# Substitutions in a nanobody against a HicA family toxin

The target is the HicA family toxin component of a toxin-antitoxin system from Anaerococcus.

Target sequence: MTNDTIYGTIIAGGEKYLTKKDKLIKKMKTNPNNISPDEIEKVLEWEGFERRKSNAGSHKVFKRKSDGKVFNLVLARNPVKKYQVEDLLKILDGED

Starting nanobody, numbered sequentially along the chain: EVQLVESGGGLVQAGGSLRLSCVASGIGADLNRAAWYRQPPGNERDWVATINRKNTNYADSVKGRFTVSRDNAKNTLYLQMNSLEPEDTATYYCWDFRHSIWGQGTLVTVSS

Here is the predicted structure of the unmutated complex.
Amino acid sequence: MTNDTIYGTIIAGGEKYLTKKDKLIKKMKTNPNNISPDEIEKVLEWEGFERRKSNAGSHKVFKRKSDGKVFNLVLARNPVKKYQVEDLLKILDGED
Amino acid sequence: EVQLVESGGGLVQAGGSLRLSCVASGIGADLNRAAWYRQPPGNERDWVATINRKNTNYADSVKGRFTVSRDNAKNTLYLQMNSLEPEDTATYYCWDFRHSIWGQGTLVTVSS
């Protein structure tokens, strides 16, 4: 019997189905030191965050209108620092 | 592989009502976390309402007038729109958070 993951939908026949978002979140969990700013932004966009207007060039601020949550993305590095990946993952865990 | 198809748009007089539908199809299709957005002519797409397993949330501009609901047996999301105003004129889009996909949209025109 194939070991199923907690990510993705189990379909008929026990086959695992993973969306693009599921795959990227799995990467963030297993390899958090190798996540680009673009990958963070993609997940934020998929989760309904919109970029807020900013006068500073050192970071981007994202807000989700449905619940008012805010995420700050520091642009200094590629890949991003691990704590930023962990912060995003905490927000995503709250969606259970 | 998952597709969303919106329907139910049309021309309606101010004060009238419409019910929009969004049918999800394909392997893995569900609407456990989904939203309605709208794009007024010449403007950016704007959030209208979100539904998840626990809650519904609405933009301030539509609270009390719009209701989002879901029929899981039909994989269908609904938006009941009452007391429509001309500023509600827009193309309405369904969004599936799980699969990060949009539908093609359905046009609602509210005449004064």

All structures and binding changes described here are computed predictions, not experimental observations.

## F to Y at position 97

In the starting binder, the first baseline, CDR3 residue F97 rests against target E47 and hydrogen-bonds through its backbone to target K21. Substituting Y leaves predicted binding essentially unchanged, so F stays. Y97 keeps these contacts in a shifted pose, suggesting that its hydroxyl adds little.

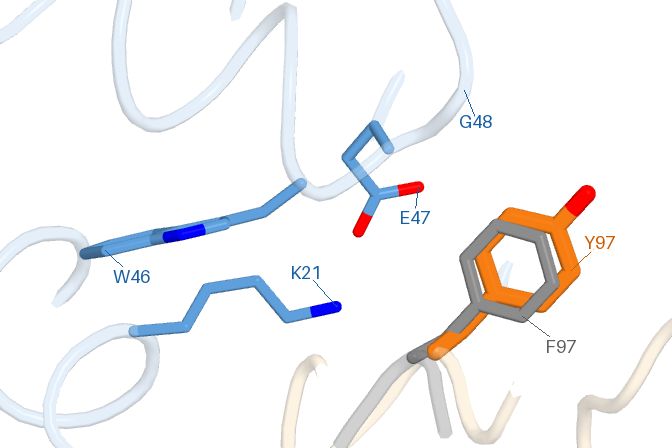
F to Y at position 97 near target K21 and E47, with the old side chain gray, the new one orange and target residues blue. In every panel, a dashed line is a polar contact in that particular model; the text counts only contacts that most of the models share.

## I to F at position 27 and R to A at position 98

I27 in CDR1 grazes target Y17, while R98 in CDR3 contacts target G8 and hydrogen-bonds to T9 and, through its own backbone, T19. The variant is predicted to bind far more weakly and is dropped. No reliable pose emerges; losing the long polar side chain may matter, but neither substitution is isolated.

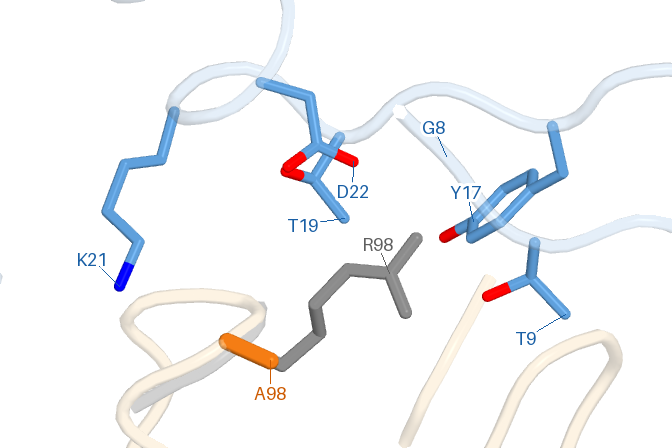
R to A at position 98, overlaid on the baseline pose near target G8, T9 and T19.

## F to Y at position 97 and R to Y at position 98

These CDR3 neighbors together contact target K21, E47, G8, T9 and T19. Making both tyrosine is computed to be strongly unfavorable, and the baseline stands. The new contacts are uncertain, but since Y97 alone is neutral, replacing R98 is the likelier cause.

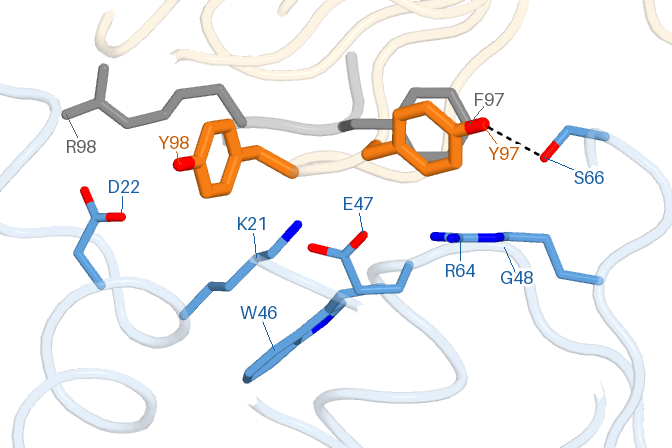
F to Y at position 97 and R to Y at position 98, near target K21, D22 and E47.

## F to I at position 97 and H to W at position 99

In CDR3, F97 lies against target E47 and H99 against target T19. The pair of substitutions is predicted to diminish binding sharply and is not kept. Without a dependable pose, the effects of branched I97 and bulky W99 cannot be separated.

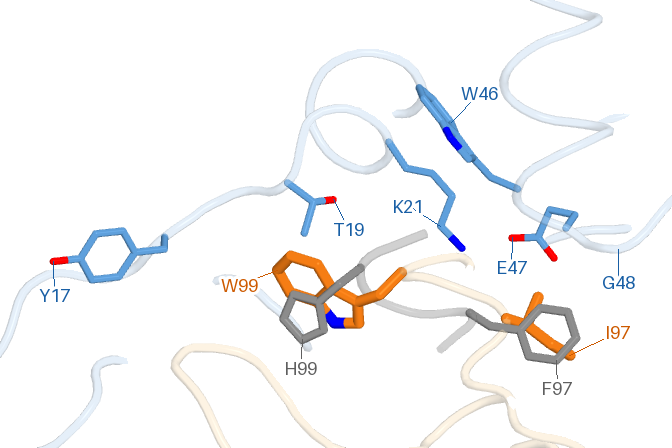
F to I at position 97 and H to W at position 99, near target T19, K21 and E47.

## I to L at position 27 and F to V at position 97

Binder I27 only brushes target Y17, whereas F97 engages target K21 and E47. Much weaker binding is predicted, leaving the baseline in place. The binder cannot be placed reliably; valine may be too short to replace the ring, although L27 could also contribute.

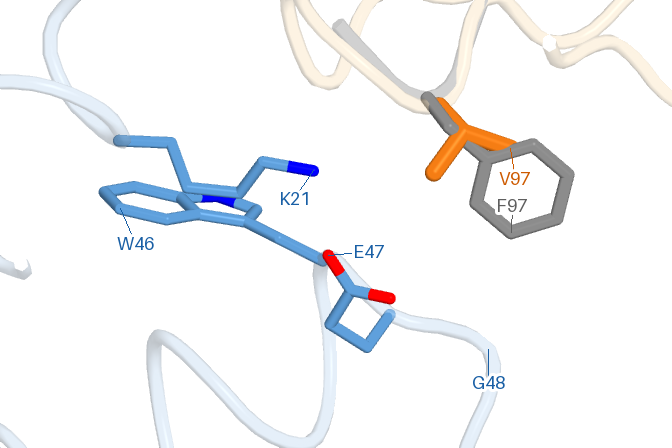
F to V at position 97, overlaid on the baseline pose near target K21 and E47.

## I to F at position 27 and S to A at position 100

Binder I27 scarcely reaches target Y17, and S100 in CDR3 sits against target W46. This variant is predicted to bind more tightly and becomes the baseline. The pose shifts, with F27 settling against target Y17 and A100 against target K21 and W46. A nonpolar methyl may suit the tryptophan ring better than a hydroxyl does, though either substitution could supply the gain.

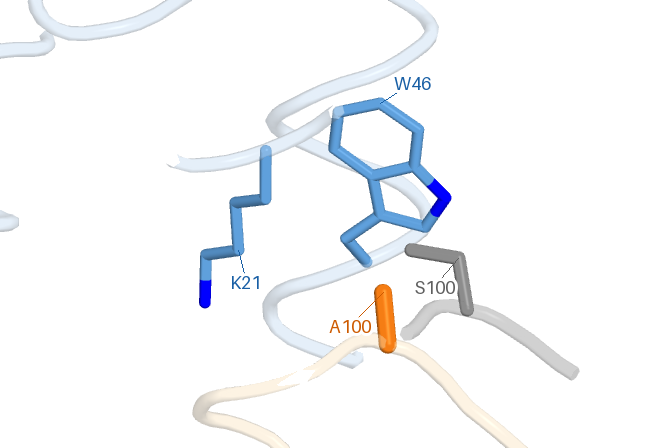
S to A at position 100, near target K21 and W46.

## T to F at position 50

T50 in CDR2 makes marginal contact with S66 in a target loop. Phenylalanine is predicted to boost binding and is carried forward. F50 packs against S66, and binder N57 gains a hydrogen bond to the S66 backbone. The larger side chain probably fills space that threonine leaves open, steadying CDR2 against the loop.

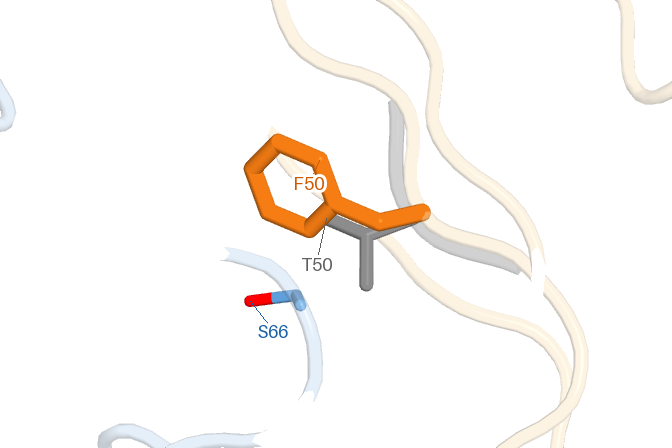
T to F at position 50, beside target S66.

## R to P at position 33

R33 in CDR1 forms salt bridges with target E47 and E95, despite the nearby positive charges of target K21 and R64. Proline is computed to be highly unfavorable and is rejected. No trustworthy pose remains, plausibly because proline removes the charge pairing and constrains the loop.

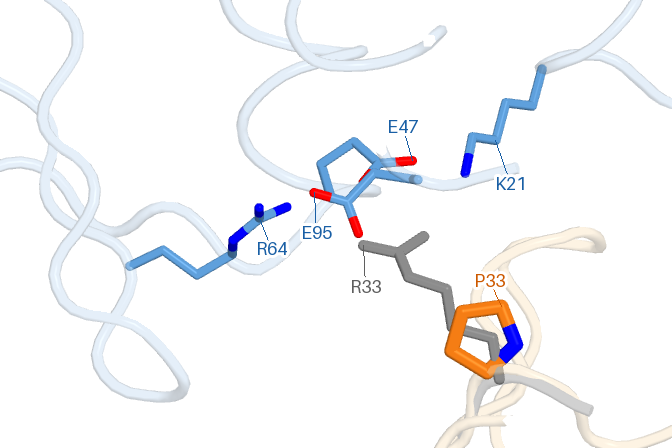
R to P at position 33, overlaid on the baseline pose near target E47 and E95.

## F to Q at position 50 and F to G at position 97

The binder's F50 and F97 rings rest on target S66 and E47, respectively. Predicted binding falls steeply, so both rings stay. The variant's pose is unresolved, but lost packing at either site, or added flexibility from glycine, could be responsible.

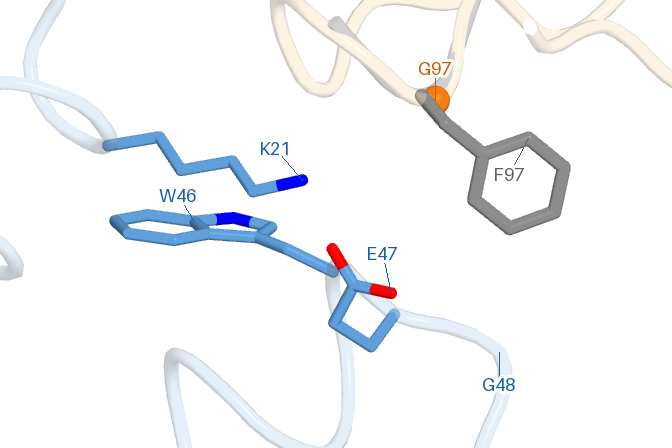
F to G at position 97, overlaid on the baseline pose near target K21 and E47.

## F to Y at position 27 and R to Y at position 33

Binder F27 touches target Y17, and R33 pairs with target E47 and E95. The variant is predicted to bind much more weakly and is set aside. Its contacts are uncertain, but neutral tyrosine cannot form the salt bridges of R33, which may explain the loss.

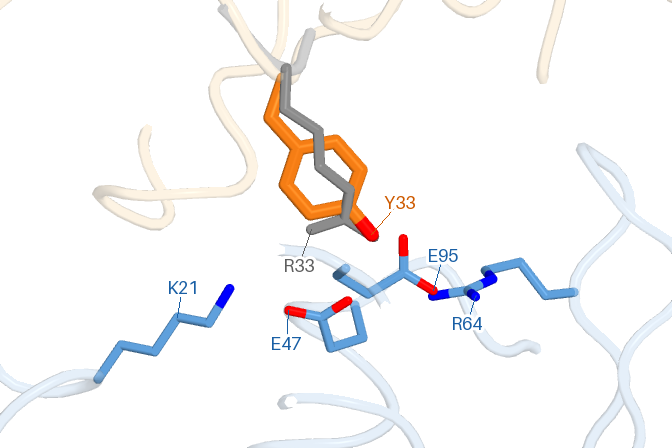
R to Y at position 33, overlaid on the baseline pose near target E47 and E95.

## F to L at position 27 and N to L at position 57

Binder F27 lies against target Y17, while N57 in CDR2 hydrogen-bonds to the backbone of target S66. Together the leucines are computed to be very unfavorable, and neither is kept. No clear pose results. Leucine's side chain cannot hydrogen-bond, which points tentatively to position 57.

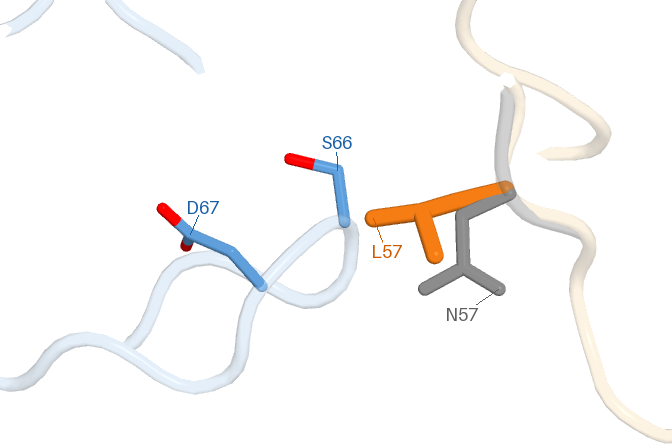
N to L at position 57, overlaid on the baseline pose near target S66 and D67.

## R to P at position 33 and A to F at position 100

Binder R33 bridges target E47 and E95, and A100 nestles against target K21 and W46. The substitutions are predicted to diminish binding greatly, and the baseline holds. There is no reliable pose, and because P33 alone does similar damage, little can be inferred about F100.

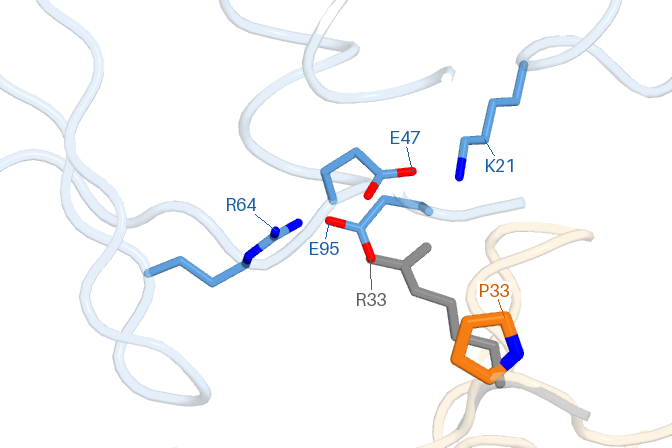
R to P at position 33, overlaid on the baseline pose near target K21, E47, R64 and E95.

## F to W at position 97

Binder F97 meets target E47 while its backbone bonds to target K21. With tryptophan, the binder is predicted to bind far more weakly, so F is retained. The pose becomes uncertain. Given that tyrosine is tolerated in the starting design, the site seems to fit a single ring but not the broader indole.

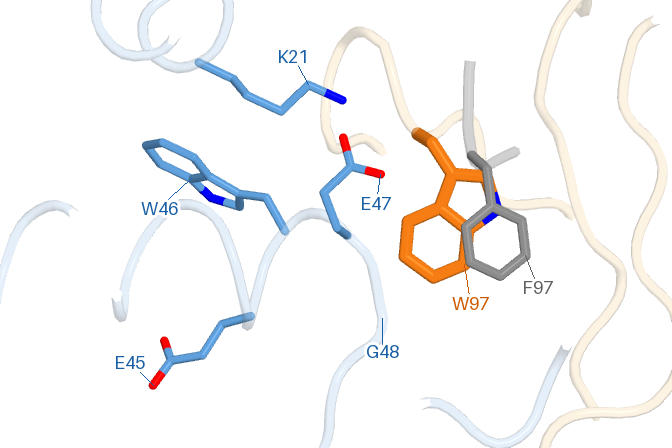
F to W at position 97, near target K21, W46 and E47.

## F to I at position 27

This substitution returns binder F27, which contacts target Y17, to its starting identity. The computed effect is about neutral, and the baseline keeps F. I27 now also packs against Y17, suggesting that the ring is dispensable and that the earlier gain owes more to A100.

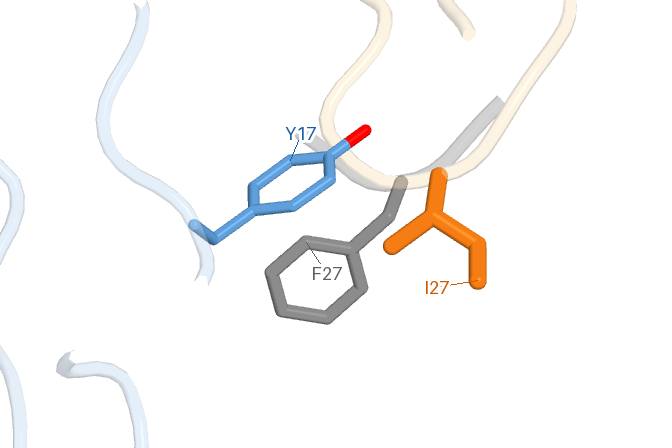
F to I at position 27, beside target Y17.

## F to S at position 50 and F to A at position 97

Binder F50 covers target S66, and F97 leans on target E47. Shrinking both is computed to be strongly unfavorable, and the variant is discarded. It has no dependable pose; lost packing is a likely cause, though each position's share is unknown.

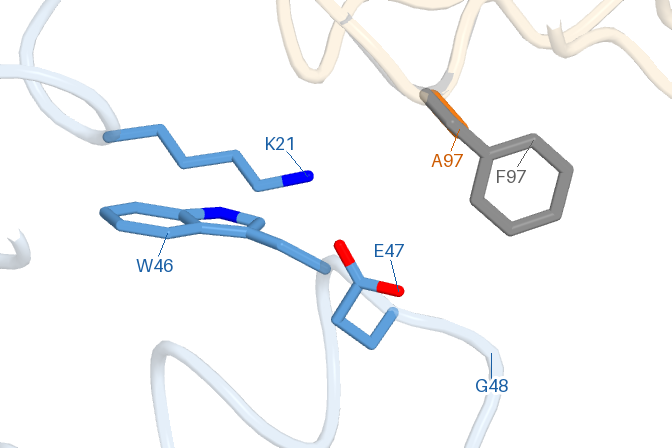
F to A at position 97, overlaid on the baseline pose near target K21 and E47.

## R to N at position 33 and A to S at position 100

Binder R33 pairs with target E47 and E95, while A100 contacts target K21 and W46. A large loss of binding is predicted, so the baseline is unchanged. New contacts cannot be assigned, but the short, uncharged N33 and the return to polar S100 may both contribute.

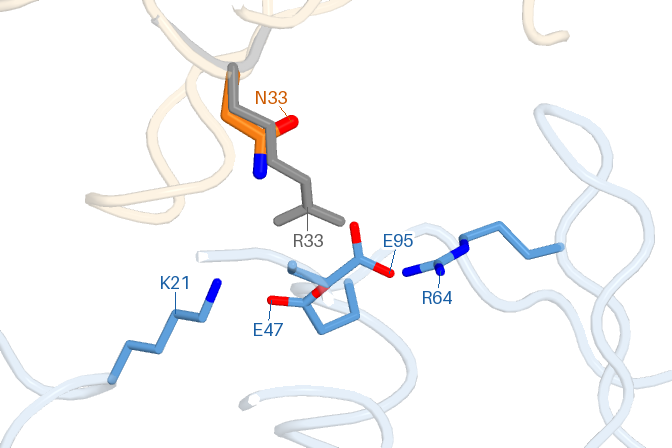
R to N at position 33, overlaid on the baseline pose near target E47 and E95.

## N to T at position 57 and W to Y at position 95

Binder N57 hydrogen-bonds to the backbone of target S66, and W95 in CDR3 both packs against target W46 and bonds to its backbone. The pair is predicted to boost binding and joins the baseline. T57 and Y95 preserve the hydrogen bonds, while position 95 loses its packing on W46. These contacts do not explain the gain, and neither substitution can be credited alone.

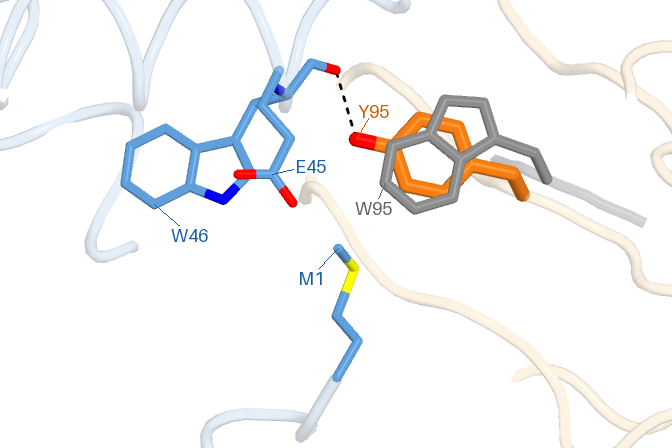
W to Y at position 95, near target E45 and W46.

## The resulting design

The best design carries F27, F50, T57, Y95 and A100 and is predicted to bind far more tightly than the start. In its confidently modelled interface, F27 now lies against target G8 and I10, and R98 forms a salt bridge with target D22.

Final sequence: EVQLVESGGGLVQAGGSLRLSCVASGFGADLNRAAWYRQPPGNERDWVAFINRKNTTYADSVKGRFTVSRDNAKNTLYLQMNSLEPEDTATYYCYDFRHAIWGQGTLVTVSS

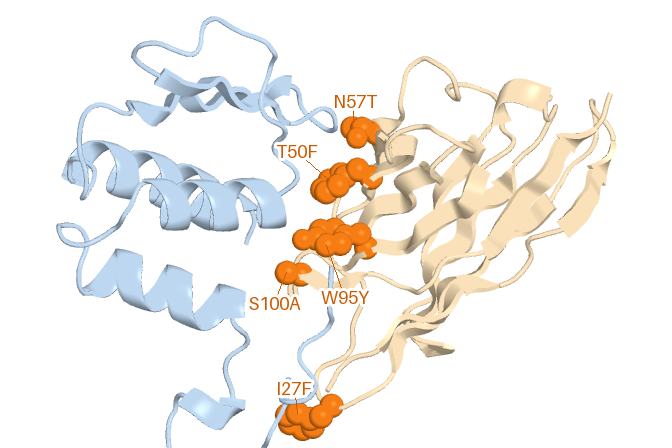
The final complex, with the target pale blue, the binder pale orange and side chains that differ from the start as orange spheres.

## What the target wants from a binder

The predictions favor arginine at binder position 33, facing target E47 and E95, and a single aromatic ring, F or Y, at position 97 against E47. They also favor F50 against target S66 and, less certainly, R98 and a small nonpolar A100 beside target K21 and W46.

Binder positions 57 and 95 appear suited to side chains that hydrogen-bond to the target backbone, with T and Y favored as a pair. Position 27 accepts either F or I. Framework D46 and W47 meet the target's K65 and S66 loop through a salt bridge and packing, but are never varied.

The predictions argue against proline at binder position 33 and tryptophan at 97. On the evidence of paired substitutions only, they also discourage uncharged replacements for R33 or R98, small or aliphatic residues at 97, polar residues at 50, leucine at 57 and tryptophan at 99.